# Designing a minibinder for a Polaribacter GNAT acetyltransferase

How can a small protein satisfy an exposed strand edge and cover the greasy side chains beside it? Backbone hydrogen bonds demand precise alignment, while hydrophobic surfaces demand a matching shape. This site on a GNAT family acetyltransferase from Polaribacter presents both problems.

Target sequence: MKIRLSKIEDIPEIMIIINDAKTYLASLKIDQWQNGYPNAEQVENDINNGESYVVVNDENQIMATSMFTLRKEPTYKEVIDGNWVISEDDIYGVIHRMAIKKEHRKLGLATLLFDEFHQQLKKKTYKV

Starting binder, 89 residues: NIEEKEKNSTLVVVRMADPDAPYDEKKLLKDLKKIAKNAVVVEAKATDTFKEIVKLLKKEFKKQGIKEKMLDLFEVGPLPMILQIKPKN

The predicted pose of the binder on its target:
Amino acid sequence: MKIRLSKIEDIPEIMIIINDAKTYLASLKIDQWQNGYPNAEQVENDINNGESYVVVNDENQIMATSMFTLRKEPTYKEVIDGNWVISEDDIYGVIHRMAIKKEHRKLGLATLLFDEFHQQLKKKTYKV
Amino acid sequence: NIEEKEKNSTLVVVRMADPDAPYDEKKLLKDLKKIAKNAVVVEAKATDTFKEIVKLLKKEFKKQGIKEKMLDLFEVGPLPMILQIKPKN
């Protein structure tokens, strides 16, 4: 298993995983992801920003997807400026839209993605 | 509007502990709840694994009365997570 950046051609497989996650969330009576979001346009934007990732097996079949960004997102800027030390040197990352294919849940793929993103954050923080 | 939809979610914040940089936890939680329905903040060591961070999150969810099934959402979608590391001293 390995993590790689998503490609545009991955979008159909990614959307199958996301839509299955929407069905699972509905079965838990969770009202998030029930109005069309995330859609293929959102995934395409994440890919174009270089912020979309997939976990693939040896046959390059997609097992999981997630978005990770190190950029300062407008939604969180006000909170971070108000409570946290926010300077040019303050670094954070945001994990969005993680979805793991149903048959691959509870196999440590969330841990794999988290550890990769945590390492990217550490590298940015300690290389400055 | 994607950012508005996250306002109805649980926002998870993992801060790396820094004993030299105290912060106001109550004010942080108040501010996070302006942009999300629920917010959970935990402090972790830079050496903590994901499993150790999840244990911290389970303890905090229980303390706040948030249902533990929300932790299953790490594998199926809508738990945005902010990871923060302070610069080295």

Nothing here has been assayed: every structure and every change in binding is a model's prediction.

Initially, binder Met81 and Leu83, in strand 3, pair with the backbone of target Ile95 and Gly93, while binder helices 3 and 4 cover neighbouring surfaces. Each mutant is made from the best design so far, the parent. Edits are always to the binder, and abbreviated residues belong to the target unless marked otherwise.

## Mutant 1

In strand 3, proline 80 grazes His96 and glutamine 84 lies against Trp84 and Tyr92. Would changing proline 80 to threonine and glutamine 84 to asparagine strengthen binding?

Prediction: Yes, it would, and both edits carry forward. Threonine touches only lightly, while asparagine keeps Trp84 and hydrogen-bonds to the Ile91 backbone. Its shorter reach may position the amide better, though neither edit is isolated.

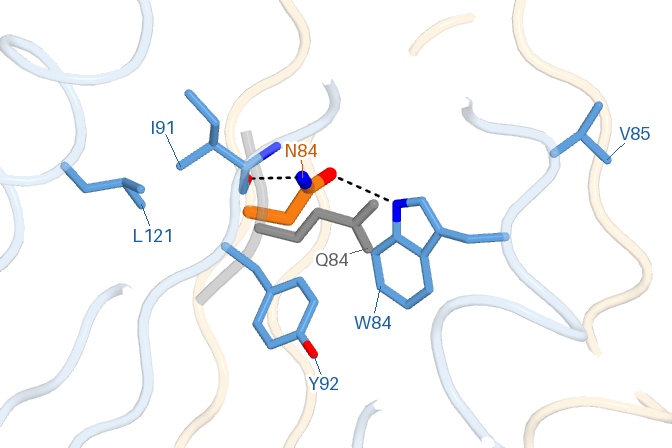
Glutamine 84 (old, gray) to asparagine (new, orange), with target Trp84, Ile91 and Tyr92 (blue). Each close-up shows one of several predicted models, with close polar atoms joined by dashes; the discussion ignores those that don't recur across predictions.

## Mutant 2

Methionine 16 brushes Tyr126, loop proline 78 meets Leu25 and Gln32, and proline 87 touches Thr125. What do methionine 16 to lysine, proline 78 to glutamate and proline 87 to glutamate do to the complex?

Prediction: They strengthen it, giving a new parent. Glutamate 78 keeps Gln32, glutamate 87 has no steady partner, and lysine forms a salt bridge with Asp90, a plausible contributor.

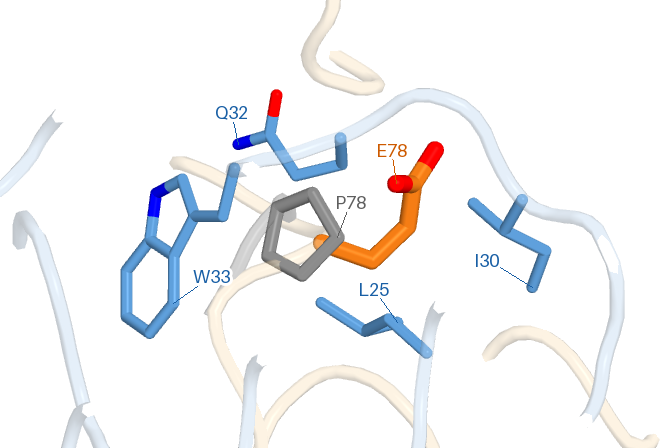
Proline 78 to glutamate, with target Leu25 and Gln32.

## Mutant 3

Arginine 15 rests on Trp84 and threonine 80 on His96, while alanine 36 lacks a partner. Do arginine 15 to leucine, alanine 36 to lysine and threonine 80 to serine make a stronger binder or a weaker one?

Prediction: A much weaker one. Leucine gives up Trp84, and lysine and serine both engage Tyr76. Lost salt bridges to Asp90 and Lys106 may outweigh those gains.

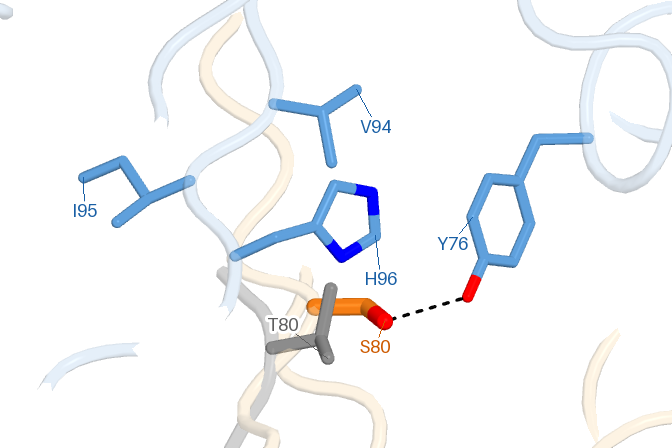
Threonine 80 to serine, with target Tyr76 and His96.

## Mutant 4

Alanine 17 makes no lasting contact, while isoleucine 53, in helix 3, touches Phe114. Is binding gained or reduced with alanine 17 to leucine and isoleucine 53 to valine?

Prediction: Greatly reduced. Neither replacement holds the target. Valine, one carbon smaller, probably leaves the Phe114 ring less well covered.

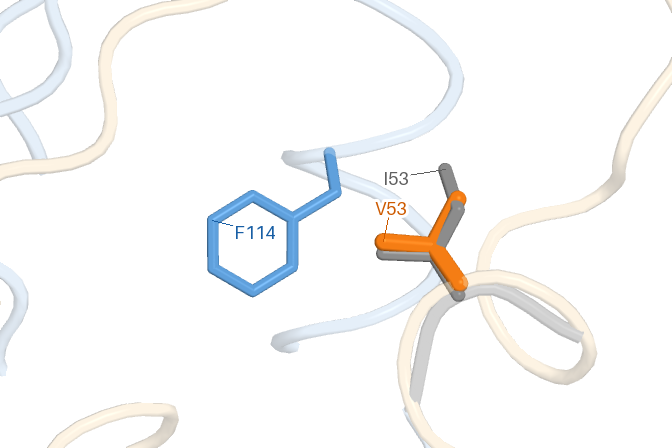
Isoleucine 53 to valine, with target Phe114.

## Mutant 5

Glutamate 6 grazes Arg97, aspartate 31 touches Val79, and isoleucine 82 sits among Tyr76, Tyr92 and Val94. What would you expect from glutamate 6 to lysine, aspartate 31 to threonine and isoleucine 82 to glutamine?

Prediction: Probably much weaker binding. The binder shifts, lysine finds no partner and threonine keeps Val79. Glutamine hydrogen-bonds to Trp84, but its amide seems a poor substitute in a hydrophobic cluster.

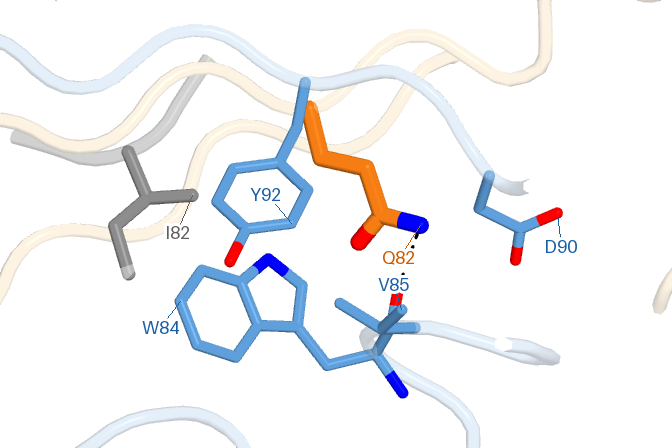
Isoleucine 82 to glutamate, with target Trp84 and Tyr92, the old binder overlaid on the new pose.

## Mutant 6

Threonine 80 touches His96, methionine 81 covers Ile95 and Phe114, and asparagine 84 hydrogen-bonds to Asp90 and Ile91. Would threonine 80 to aspartate, methionine 81 to leucine and asparagine 84 to glutamine strengthen binding?

Prediction: No, it would weaken. Aspartate hydrogen-bonds to His96 and leucine preserves methionine's contacts, but glutamine loses both hydrogen bonds, again suggesting that the shorter amide fits better.

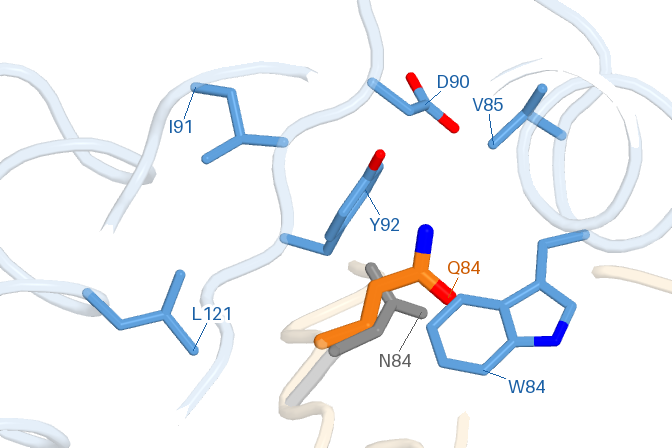
Asparagine 84 to glutamine, with target Asp90 and Ile91.

## Mutant 7

Lysine 27 brushes Asn83, and lysine 86 hydrogen-bonds to the Lys122 and Lys124 backbones. What do lysine 27 to glutamine and lysine 86 to tyrosine do to the complex?

Prediction: They weaken it sharply. Both positions disengage. A stiff ring presumably cannot replace a flexible amine reaching for backbone carbonyls.

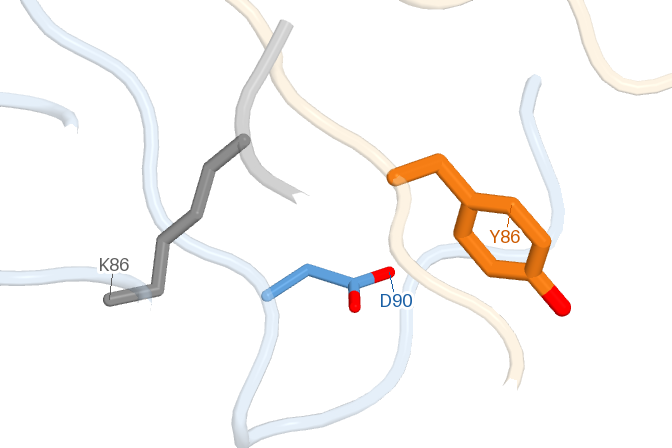
Lysine 86 to tyrosine, with target Asp90, the old binder overlaid on the new pose.

## Mutant 8

In strand 1, arginine 15 rests on Trp84; alanine 17 and loop lysine 67 lack steady partners. Do arginine 15 to leucine, alanine 17 to leucine and lysine 67 to serine make a stronger binder or a weaker one?

Prediction: A stronger one, which becomes the parent. None of the replacements holds the target, but the pose changes and binder Ile2 gains Lys122, Tyr126 and Val128. Local contacts do not explain the improvement. Both leucines appear separately in earlier losing mutants, so context evidently matters.

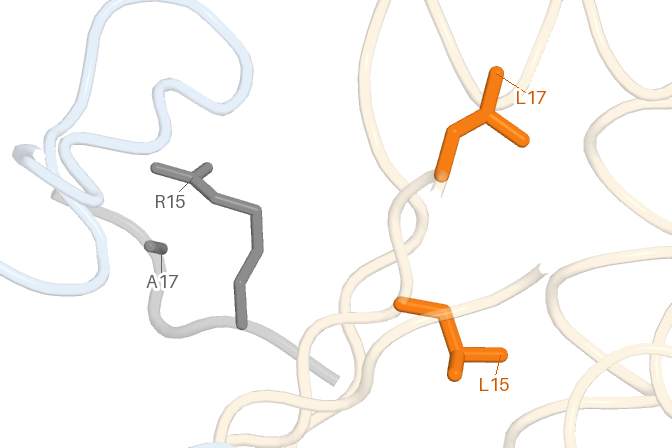
Arginine 15 to leucine and alanine 17 to leucine, the old binder overlaid on the new pose, with no target residue nearby.

## Mutant 9

In helix 1, isoleucine 2 and lysine 5 now share Tyr126, while loop glutamate 78 meets Ile30 and Gln32. Is binding gained or reduced with isoleucine 2 to glutamate, lysine 5 to leucine and glutamate 78 to leucine?

Prediction: Greatly reduced. The binder moves, positions 2 and 5 let go, and leucine 78 only skims Gln32. Charging position 2 may remove a hydrophobic anchor.

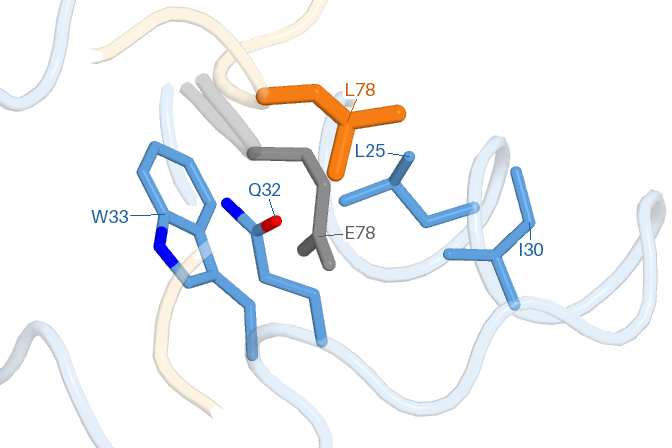
Glutamate 78 to leucine, with target Ile30 and Gln32.

## Mutant 10

In a binder loop, tyrosine 23 touches Gln32 and leucine 29 touches Ile30. What, if anything, would you expect from tyrosine 23 to lysine and leucine 29 to proline?

Prediction: Probably nothing notable, and the parent stays. Lysine grazes Gln32 and proline keeps Ile30, suggesting some tolerance in this loop.

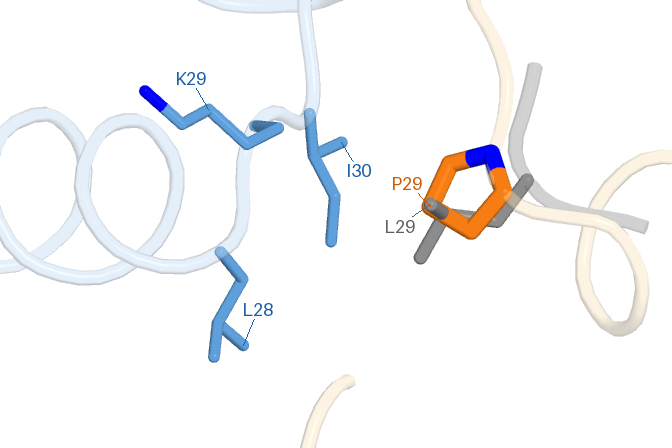
Leucine 29 to proline, with target Leu28, Lys29 and Ile30.

## Mutant 11

Lysine 16 lies against Tyr76, while leucine 83 pairs with Gly93 and contacts Phe114. Would lysine 16 to asparagine and leucine 83 to tyrosine strengthen binding?

Prediction: No, it would weaken greatly. Asparagine disengages, and tyrosine meets His118 and Leu121 in a shifted pose without the Gly93 bond. Its bulk may pry the strands apart.

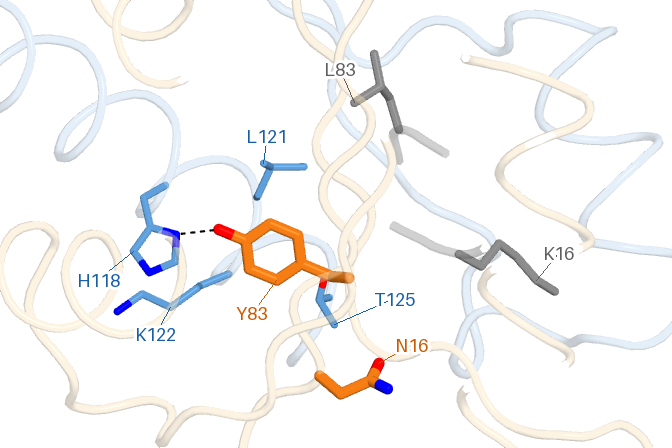
Leucine 83 to tyrosine and lysine 16 to asparagine, with target His118 and Leu121, the old binder overlaid on the new pose.

## Mutant 12

Lysine 5 and glutamate 87 touch Tyr126, and phenylalanine 50 covers Ala110, Thr111 and Phe114. What do lysine 5 to glutamate, phenylalanine 50 to asparagine and glutamate 87 to serine do to the complex?

Prediction: They weaken it severely. The binder cannot be placed reliably, so its new contacts are unknown. Losing the large hydrophobic ring is one possible cause.

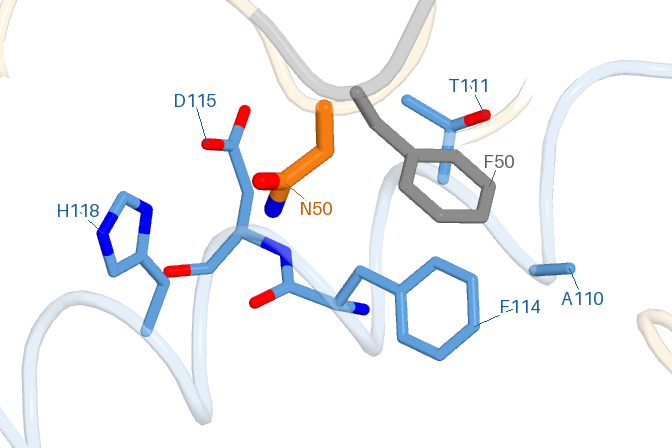
Phenylalanine 50 to asparagine, with target Ala110, Thr111 and Phe114.

## Mutant 13

Isoleucine 2 sits by Tyr126 and Val128, valine 76 nestles against Ala21, Tyr24 and Leu25, and glycine 77 pairs with the Met98 backbone. Do isoleucine 2 to glutamine, valine 76 to phenylalanine and glycine 77 to valine make a stronger binder or a weaker one?

Prediction: A far weaker one. Glutamine retains only Tyr126, both enlarged residues make glancing contacts, and the Met98 bond disappears. This turn probably lacks room for them.

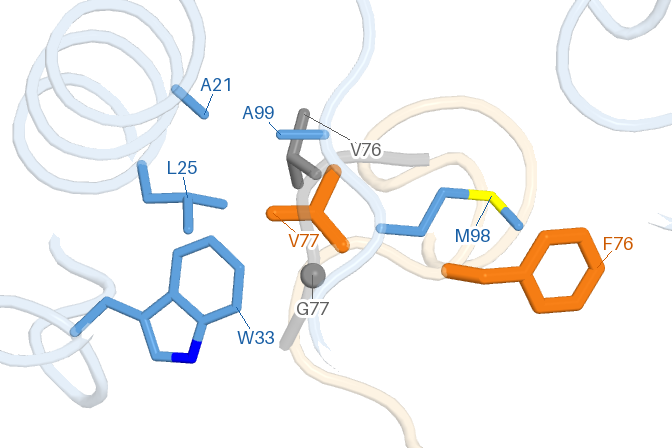
Valine 76 to phenylalanine and glycine 77 to valine, with target Ala21, Leu25 and Met98, the old binder overlaid on the new pose.

## Mutant 14

Lysine 5 touches Tyr126, isoleucine 53 touches Phe114, and isoleucine 85 fits among Leu121, Lys122, Thr125 and Tyr126. Is binding gained or reduced with lysine 5 to arginine, isoleucine 53 to lysine and isoleucine 85 to leucine?

Prediction: Sharply reduced. In an altered pose, arginine approaches Arg97, lysine lies on Phe114 and leucine keeps only Lys122. Charge repulsion and poorer hydrophobic fit could both contribute.

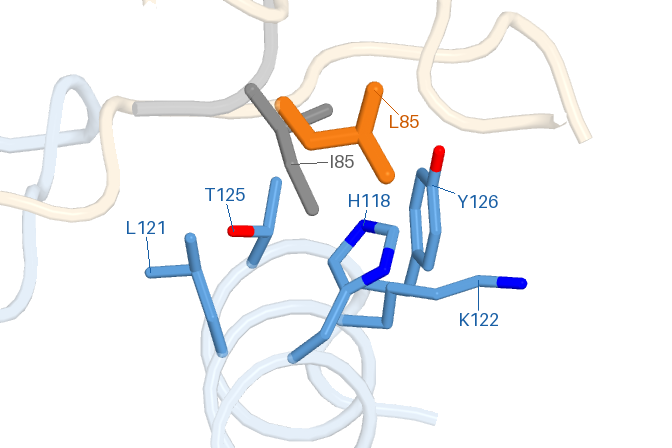
Isoleucine 85 to leucine, with target Leu121, Lys122 and Tyr126.

## Mutant 15

Leucine 32 meets Ile30, phenylalanine 74 covers Ile95 and Met98, and lysine 86 forms a salt bridge with Asp90. What would you expect from leucine 32 to glutamate, phenylalanine 74 to arginine and lysine 86 to isoleucine?

Prediction: Probably a large loss. The binder shifts, glutamate and isoleucine disengage, and arginine merely brushes Met98 and Ala110. Each edit appears to mismatch the polarity of its former partners.

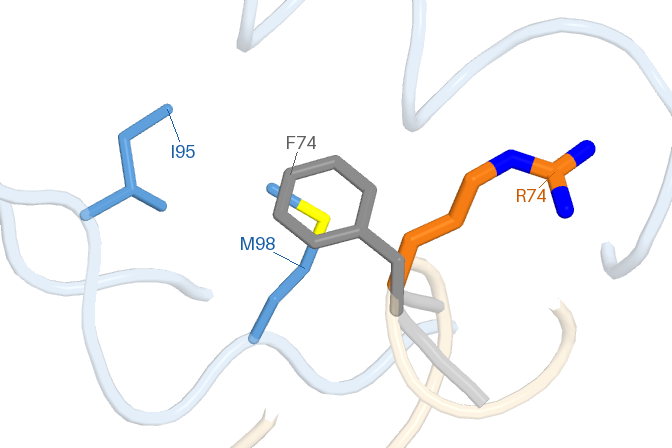
Phenylalanine 74 to arginine, with target Ile95 and Met98.

## Mutant 16

Lys122 holds glutamate 6 by a salt bridge and alanine 46 by its backbone, while leucine 29 touches Ile30. Would glutamate 6 to aspartate, leucine 29 to proline and alanine 46 to aspartate strengthen binding?

Prediction: No, it would fall steeply. Position 46 keeps its bond, but proline loses Ile30 and aspartate 6 loses the bridge. Since mutant 10 tolerates this proline, the aspartates are the likelier culprits.

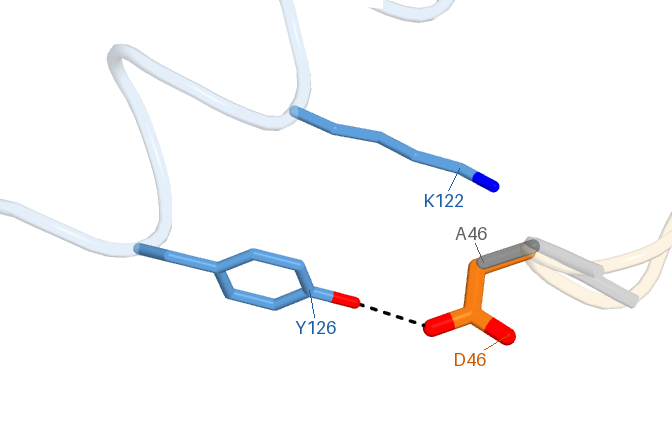
Alanine 46 to aspartate, with target Lys122 and Tyr126.

## Mutant 17

Isoleucines 2 and 85 both contact Lys122 and Tyr126, and leucine 73 meets Ile30. What do isoleucine 2 to methionine, leucine 73 to glutamate and isoleucine 85 to valine do to the complex?

Prediction: They weaken it greatly. The binder resettles with methionine on Gln42, glutamate on Tyr24 and valine on Trp84. The Tyr126 patch may need isoleucine's shape as well as its hydrophobicity.

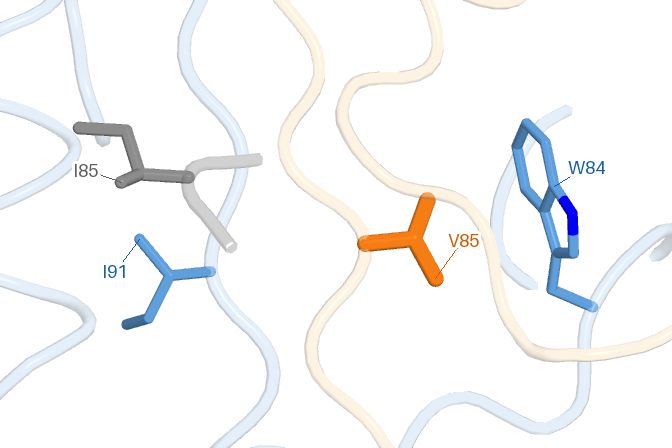
Isoleucine 85 to valine, with target Trp84 and Ile91, the old binder overlaid on the new pose.

## Mutant 18

Tyrosine 23 touches Gln32, phenylalanine 50 covers the Phe114 patch, and isoleucine 82 contacts Tyr76, Ile86, Tyr92 and Val94. Do tyrosine 23 to leucine, phenylalanine 50 to leucine and isoleucine 82 to asparagine make a stronger binder or a weaker one?

Prediction: A much weaker one. As the pose changes, leucine 23 grazes Trp84 and leucine 50 keeps its patch. Asparagine meets only Trp84 and Tyr92, again suggesting that position 82 needs hydrocarbon.

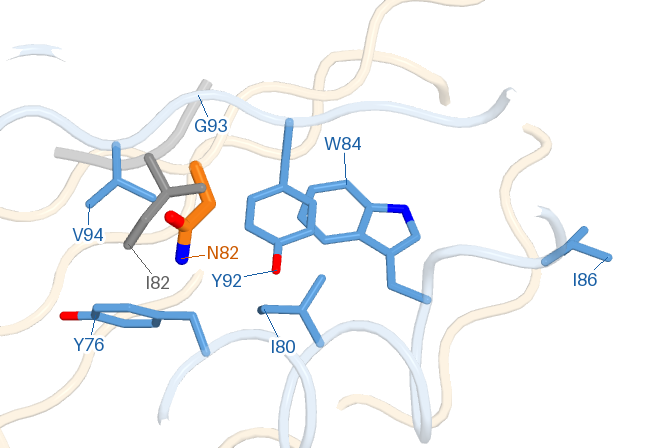
Isoleucine 82 to asparagine, with target Tyr76, Trp84, Tyr92 and Val94.

## Mutant 19

Glutamate 78 meets Ile30 and Gln32, threonine 80 hydrogen-bonds to His96, and glutamate 87 touches Tyr126. What would you expect from glutamate 78 to glutamine, threonine 80 to proline and glutamate 87 to proline?

Prediction: Probably much weaker binding. Glutamine moves to Leu25. The prolines keep their neighbours, but the His96 hydrogen bond goes, as do those from binder Asp18 to Trp33 and Tyr37. Proline's constrained backbone may suit this strand poorly.

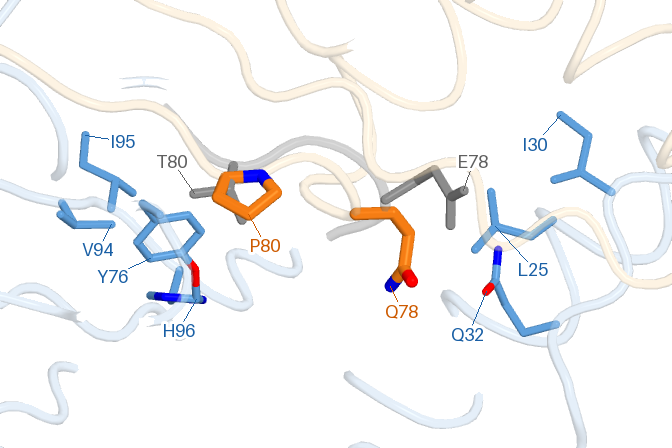
Glutamate 78 to glutamine and threonine 80 to proline, with target Leu25, Gln32 and His96.

## What this target wants

The best design is mutant 8, which inherits the edits of mutants 1 and 2. It is predicted to bind far better than the start, with a confidently modelled interface.

Final sequence: NIEEKEKNSTLVVVLKLDPDAPYDEKKLLKDLKKIAKNAVVVEAKATDTFKEIVKLLKKEFKKQGISEKMLDLFEVGELTMILNIKEKN

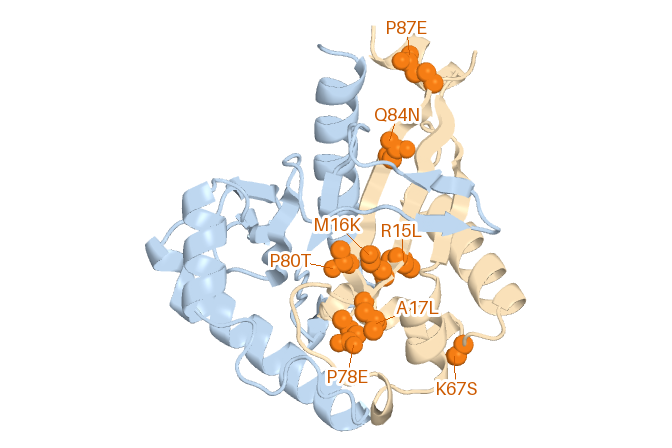
The final complex, target pale blue and binder pale orange, with side chains that differ from the start as orange spheres.

The predictions favor preserving the backbone pairing of binder Glu75, Gly77, Met81 and Leu83, with hydrophobic side chains around it. Binder Phe50 and Ile53 cover target Phe114, binder Phe74 covers target Ile95 and Met98, binder Ile82 sits beside target Tyr92, and binder Ile2 and Ile85 share target Tyr126. They also favor polar groups of suitable reach: binder Glu6 for target Lys122, binder Thr80 for target His96, and binder Asn84 and Lys86 for target Asp90.

Because every mutant combines edits, each preference is an inference. On the binder, the predictions argue against extra bulk at 76, 77 and 83, prolines in strand 3, reshaping the isoleucines at 53 and 85, and polar or charged replacements for the hydrophobic anchors.